Designing a minibinder against CcmA

A phenylalanine flanked by two lysines marked the site on the target, CcmA, a protein involved in cell shape determination in Alphaproteobacteria.

Target sequence: MFKNSESNGADSVNVSVIDDQMRITGTVVSDGDVILAGQLDGQIICNKLTVEDGAILNGSIETGEVVISGTVTGDVVSINAQIEASGHFEGDLKCIGIEVEAGAHVVAKFKKAPAKILKAAAKLETEAD

Starting binder: SRLRVRIRAEDGGFRLTLRWEEGEEELEVNSDYELVRHRARIRIRRLSEDEYEVEIIPLEASQ

Structure prediction before any mutation:
């Protein structure tokens, strides 16, 4: 019975994909993960954002985790941010931590994470106990 | 070898960790730094107690 709940195939992965032919202006809000392969001008709020190589985001990001392999200009608010070797970032990073792979271009102001990010990170550690 | 740079916010500053295949180096960042390692230039400029300007730029191999 529940062993076959995977008949809905896609529900085992709560991921939204903005493919490389899409251009969105506005705000994208998801309770799940988002893969951006196209272009977004505006804001994205989600659990985990992956900005793929070739993707472009201009504006703001609010997530638990972001992985940047494409080009991002603007503001990032997250618990953690990772900028991969193909990534380009310019703007503000308000994160608890960032990790940058050699090859990446980063020109940023690194600032203290806002209180809601600090609170969210602390909750994760307490509940994991 | 492949370099990864980690920056974490802490009370009174930032902690910079440089990791590569055979080593790790840890710095407490509370002033200006410039460092060239493993074909990357890392430049950190203190703007205030809790705000830093960070540049991490790849360098081409020299001839």
């Amino acid at each position: 019975m529940f062993k076959n709940s995977e008949s809905n195939g896609a529900d085992s992965v709560n991921v939204s994909v903005i493919d490389d032919q899409m251009r969105i202006t506005g705000t994208v809000v998801s309770d799940g993960d988002v893969i951006l392969a196209g272009q977004l001008d505006g804001q994205i709020i989600c659990n985990k954002l992956t900005v793929e190589d070739g993707a472009i985001l201009n504006g703001s990001i609010e997530t638990g985790e972001v992985v940047i392999s494409g080009t991002v200009t603007g503001d990032v608010v997250s618990i953690n941010a990772q900028i991969e070797a193909s990534g380009h970032f310019e703007g503000d990073l308000k994160c608890i931590g960032i990790e940058v792979e050699a090859g990446a271009h980063v020109v940023a102001k690194f600032k203290k994470a806002p209180a809601k990010i600090l609170k969210a990170a602390a909750k994760l550690e307490t509940e994991a106990d | 070898s492949r370099l990864r740079v980690r920056i974490r916010a802490e009370d009174g500053g930032f902690r910079l960790t440089l990791r590569w295949e055979e080593g790790e180096e840890e710095l407490e960042v509370n002033s200006d730094y410039e460092l060239v390692r493993h074909r990357a230039r890392i430049r950190i400029r203190r703007l205030s107690e809790d705000e830093y300007e960070v540049e991490i730029i790849p360098l081409e191999a020299s001839q």

The 63-residue minibinder paired with the target through backbone hydrogen bonds. Its first strand and the preceding loop ran along target residues I96 to A102, while its sixth strand followed V106 through to that phenylalanine, F110. All structures and binding effects here were computed, and only experiments could confirm them.

1. R8E and E55V made the modelled interaction stronger, and this mutant became the parent sequence. In the sixth strand, V55 rested against target V107 as the glutamate had, plausibly a better match for a nonpolar neighbour. Position 8, in the first strand, still only grazed the target, but nearby binder R6 gained a hydrogen bond to target N80. Binder R2 also reached target A85 and A102.

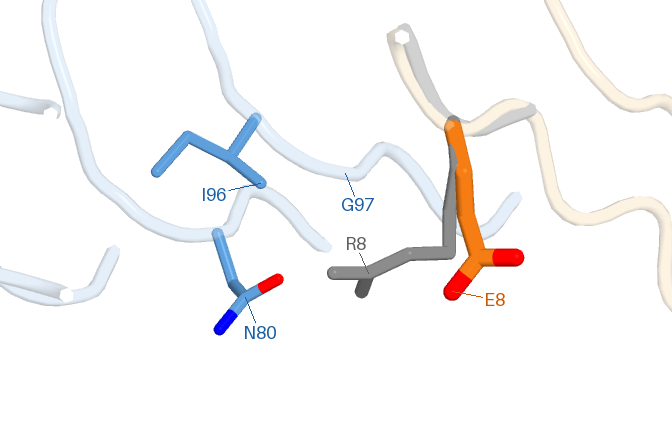
R8E near target N80, I96 and G97, with the old side chain gray, the new one orange and target residues blue. Dashes in these pictures mark polar contacts in a single prediction; the text goes by what most predictions agree on, which may be fewer bonds.

2. I7V, F14W and L47I were predicted to be harmful, and the parent sequence stayed. Binder positions 7 and 14 still met target F110, position 47 still met target K109, and V7 added packing against target I98. Binder R2 left target A85 and A102, but the contacts offered no clear explanation.

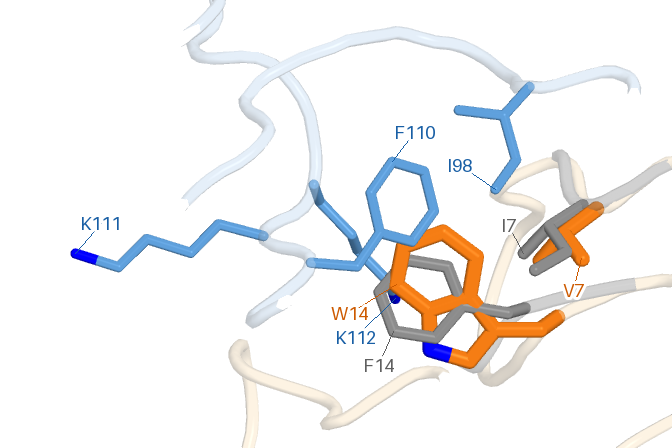
I7V and F14W beside target I98, F110, K111 and K112.

3. With L47D and I56E, the modelled interaction got far weaker, and the binder could not be placed reliably. Binder L47 had leaned on target K109, while I56 had covered target V100 and paired with the V106 backbone. A carboxylate against that nonpolar surface was probably costly, though L47D may have contributed.

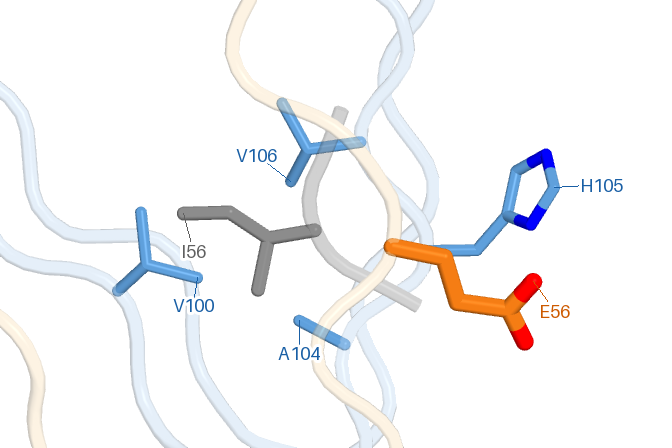
I56E with target V100, A104, H105 and V106.

4. L3F, V5L and F14W weakened the modelled interaction. Binder positions 3 and 5 kept their backbone bonds to target A102 and V100, and the new rings added packing, F3 against target A102 and W14 against target K111. The extra bulk brought no net benefit, and no single culprit stood out.

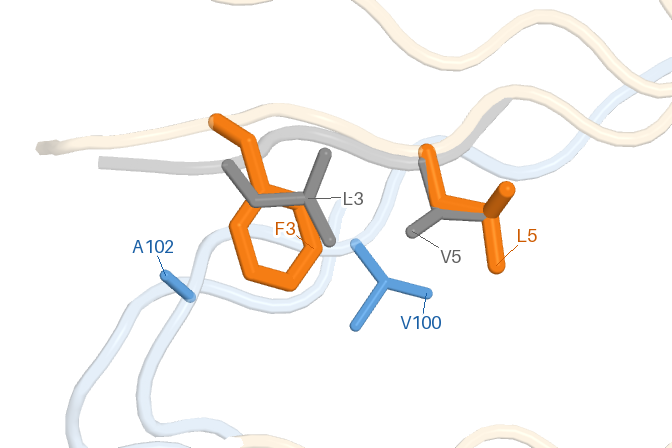
L3F and V5L alongside target V100 and A102.

5. The mutant carrying R4I, V5D and Y52E had a much weaker modelled interaction, with no dependable arrangement of the chains. Binder R4 had formed salt bridges with target E84, E99 and E101, which isoleucine could not replace. The other edits put negative charges where the binder had paired with target V100 and F110, possibly unsettling both strands.

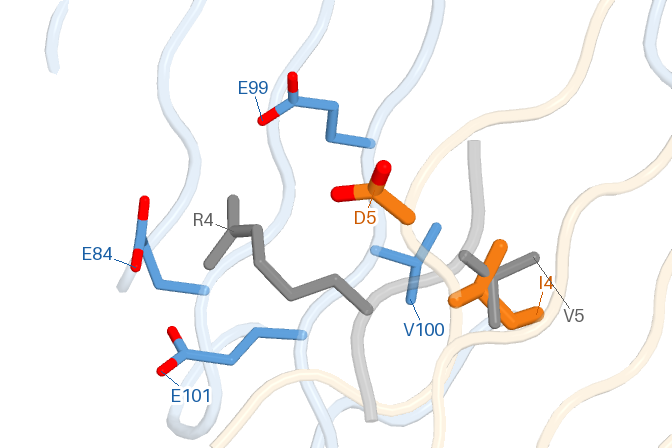
R4I and V5D with target E84, E99, V100 and E101.

6. Together, R2Y, E51W and I56W were predicted to be harmful. Both tryptophans reached further, W51 adding target D92, K94 and F110, and W56 adding packing against target E101, A102 and V106. In the binder's opening loop, however, Y2 lost the arginine's hold around target E101. That loss, or a poor fit of the large rings, may have outweighed the gains.

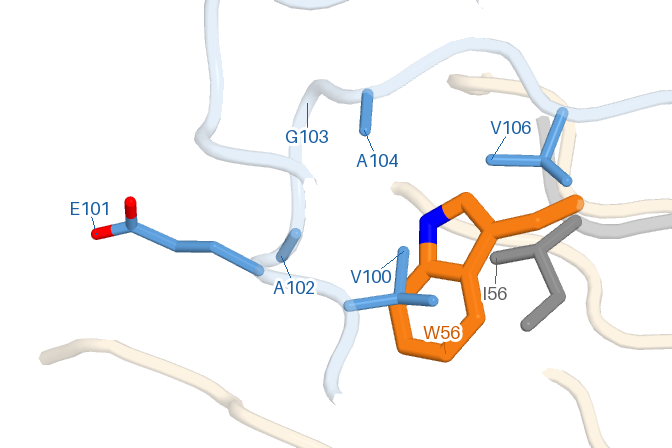
I56W amid target V100 to A104 and V106.

7. The modelled interaction got weaker with I7L, I56L and I57H. The leucines kept their backbone bonds to target I98 and V106, and H57 stayed against target H105, but binder R4 lost its salt bridge to target E84. Each edit removed a beta-branched residue, a shape that favors strands, so the pairing edges may have become less stable.

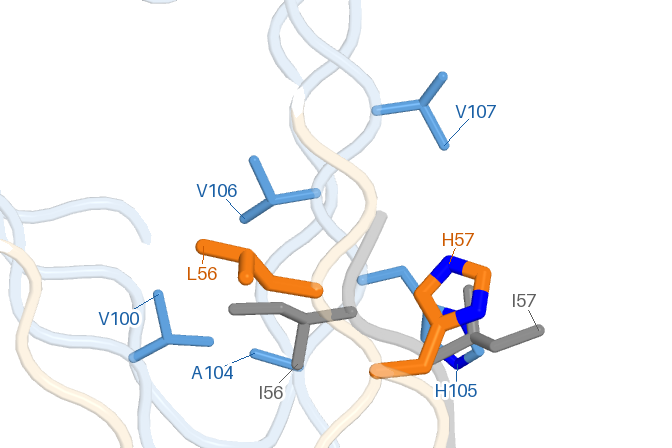
I56L and I57H near target V100, H105, V106 and V107.

8. R2M and A9S came out as harmful in the prediction. S9 preserved the backbone bond to target I96, whereas M2 found no lasting partner, perhaps because it lacked the positive charge that suited target E101. A new salt bridge from binder E51 to target K109 did not compensate.

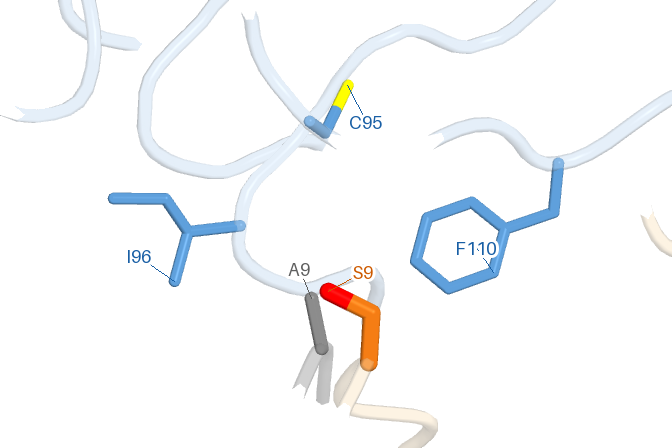
A9S beside target C95, I96 and F110.

9. V5Y with I57F gave a weaker modelled interaction. Y5 added packing against target V100 and A102, but F57 only brushed target H105, where isoleucine had sat closely. The looser contact, or the loss of beta branching in both pairing strands, could have been responsible.

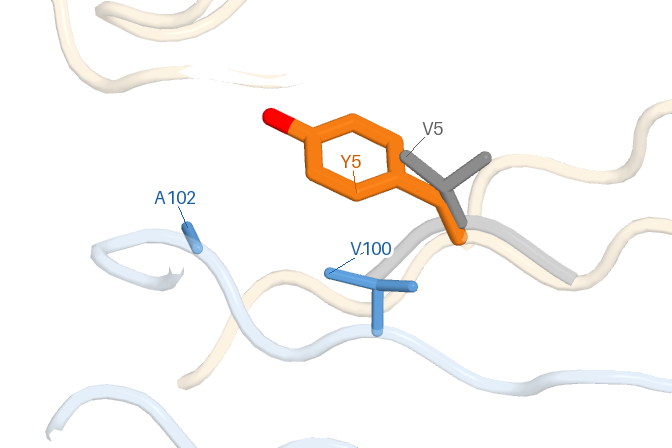
V5Y next to target V100 and A102.

10. R2I, R4Y and Y52K were predicted to be severely harmful, leaving no trustworthy model of the complex. The mutant removed both binder arginines facing target E101 and its acidic neighbours, a likely cause. Yet it also put lysine at the position paired with target F110, so the effects could not be separated.

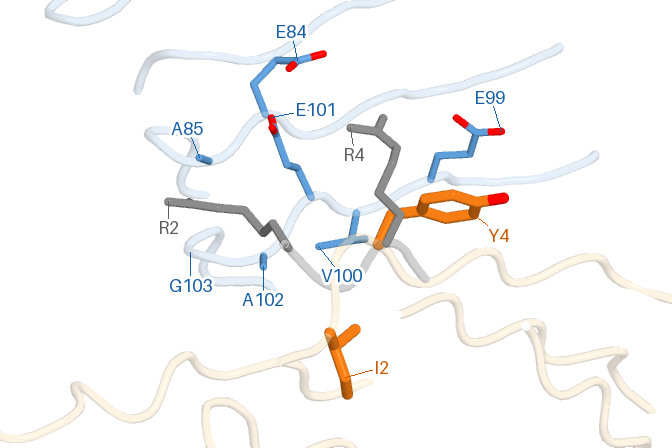
R4Y and R2I near target E84, A85, E99, E101 and A102.

11. A40V and Y52W were predicted to be helpful, and both entered the parent sequence. V40, in the fifth strand, reached target A102, which alanine had not. W52 kept the backbone bond to target F110, so its contacts revealed no advantage. Binder R2 lost its packing against target A85 and A102, suggesting that this was dispensable.

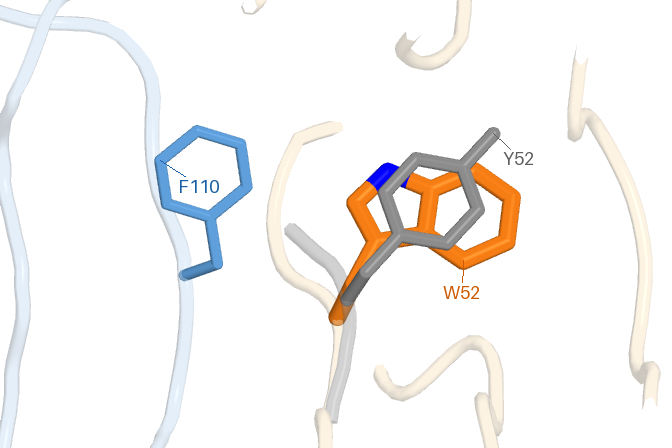
Y52W beside target F110.

12. With G13A, E51I and I57V, the modelled interaction got stronger, and all three were carried forward. I51 lay against target K109 as well as K111, probably using the hydrocarbon stems of the lysines. V57 retained beta branching and contact with target H105, while A13 stayed off the interface. Binder I7 gained packing against target I98, although A9 lost its backbone bond to target I96.

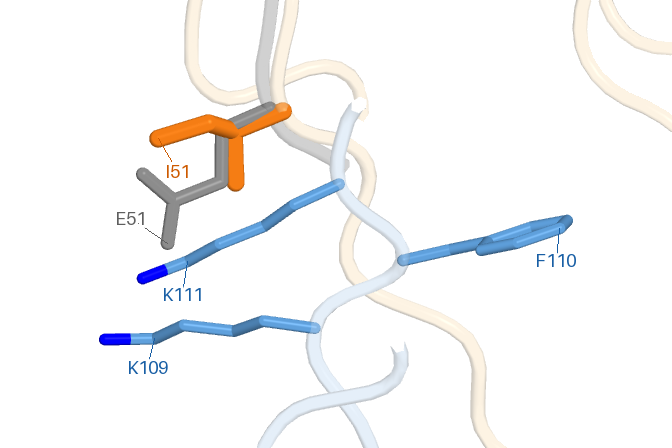
E51I with target K109, F110 and K111.

13. V5I and I51M were predicted to be harmless but offered no gain, so the parent sequence stood. I5 kept the backbone bond to target V100, and M51 touched the same target lysines. Both positions seemed to accept a similar nonpolar side chain.

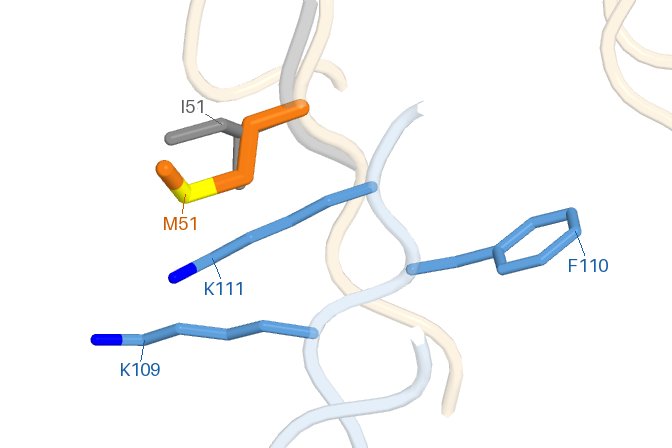
I51M alongside target K109, F110 and K111.

14. E8R and W52Y, both returns to starting residues, weakened the modelled interaction. Y52 still paired with target F110, and R8 remained peripheral, but binder R6 lost its hydrogen bond to target N80 and its packing against G97. That bond had appeared in the mutant that introduced E8, suggesting that the glutamate helped orient R6.

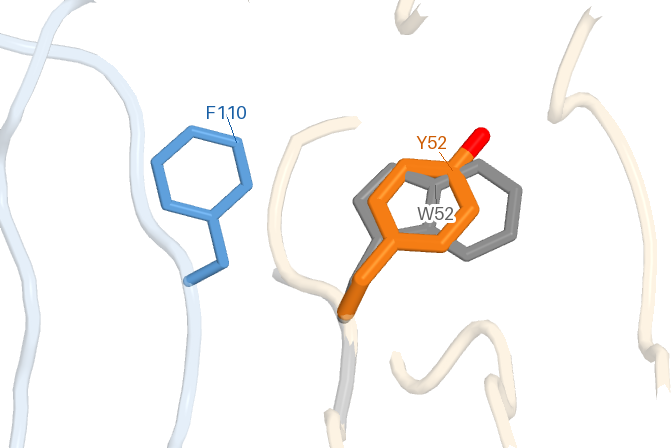
W52Y next to target F110.

15. The pair F14W and V57T was predicted to be harmful. W14 met target F110 just as phenylalanine had, while T57 only skimmed target A104 and H105. Threonine kept valine's shape, so its polarity may have mattered, although every mutant containing F14W had fared worse.

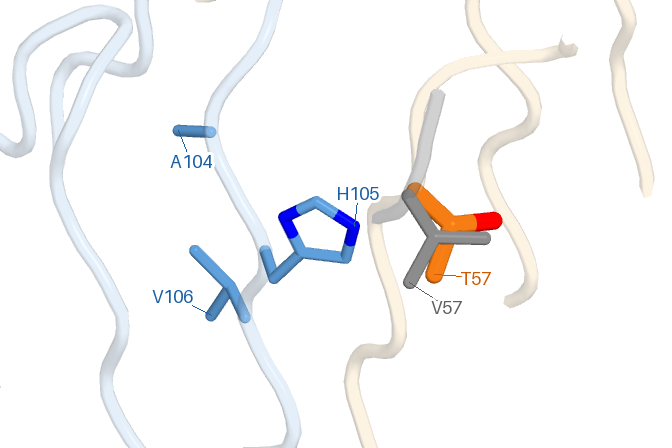
V57T near target A104, H105 and V106.

16. F14V, V29I and S62P strengthened the modelled interaction and were kept. V14, in the second strand, gave up contact with target F110, and neither I29 in the third strand nor P62 in the tail steadily touched the target. The contacts did not explain the gain, which may have arisen within the binder's own fold.

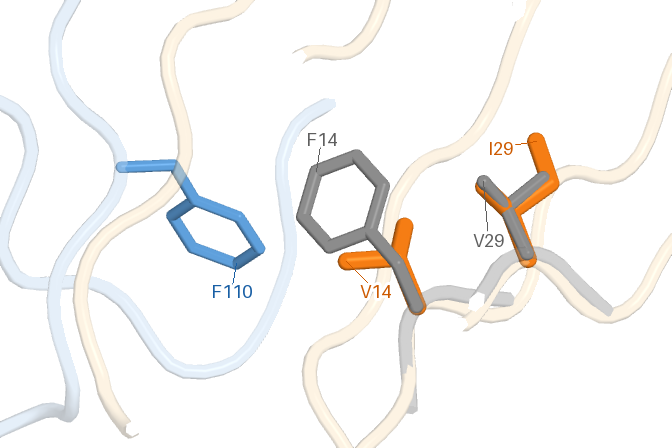
F14V and V29I with target F110.

Mutant 16 was the best design, with a far stronger predicted interaction than the start and a confidently modelled interface. It carried R8E, G13A, F14V, V29I, A40V, E51I, Y52W, E55V, I57V and S62P.

Final binder: SRLRVRIEAEDGAVRLTLRWEEGEEELEINSDYELVRHRVRIRIRRLSEDIWEVVIVPLEAPQ

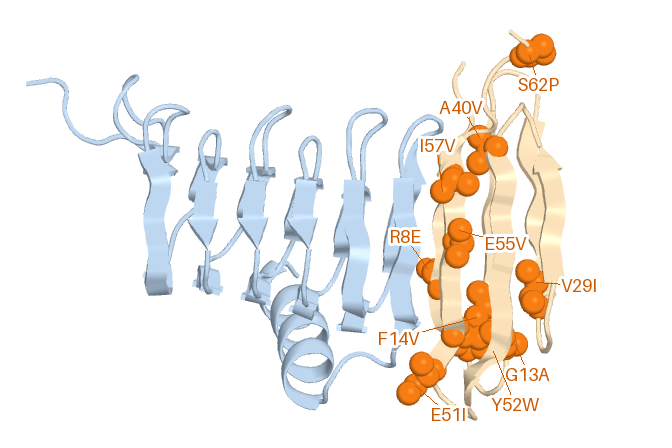
The final complex, with the target pale blue, the binder pale orange and side chains that differ from the start as orange spheres.

The predictions favored a binder that paired along both target strands: positions 3, 5 and 7 with target A102, V100 and I98, and positions 52, 54 and 56 with target F110, A108 and V106. They favored arginines at 2 and 4 facing the acidic patch around target E101, and R6 reaching target N80 with E8 nearby. Compact, beta-branched nonpolar residues suited binder positions 5, 7 and 54 to 57, as did valine at 40 against target A102. Position 51 did well with a nonpolar chain beside target K111, and 52 with an aromatic ring.

Because edits always came in groups, individual preferences remained inferences. The predictions argued against charges at binder positions 5, 52 and 56, removal of R2 or R4, tryptophan at 14, and bulky rings at 5, 56 or 57, even where those rings touched more of the target.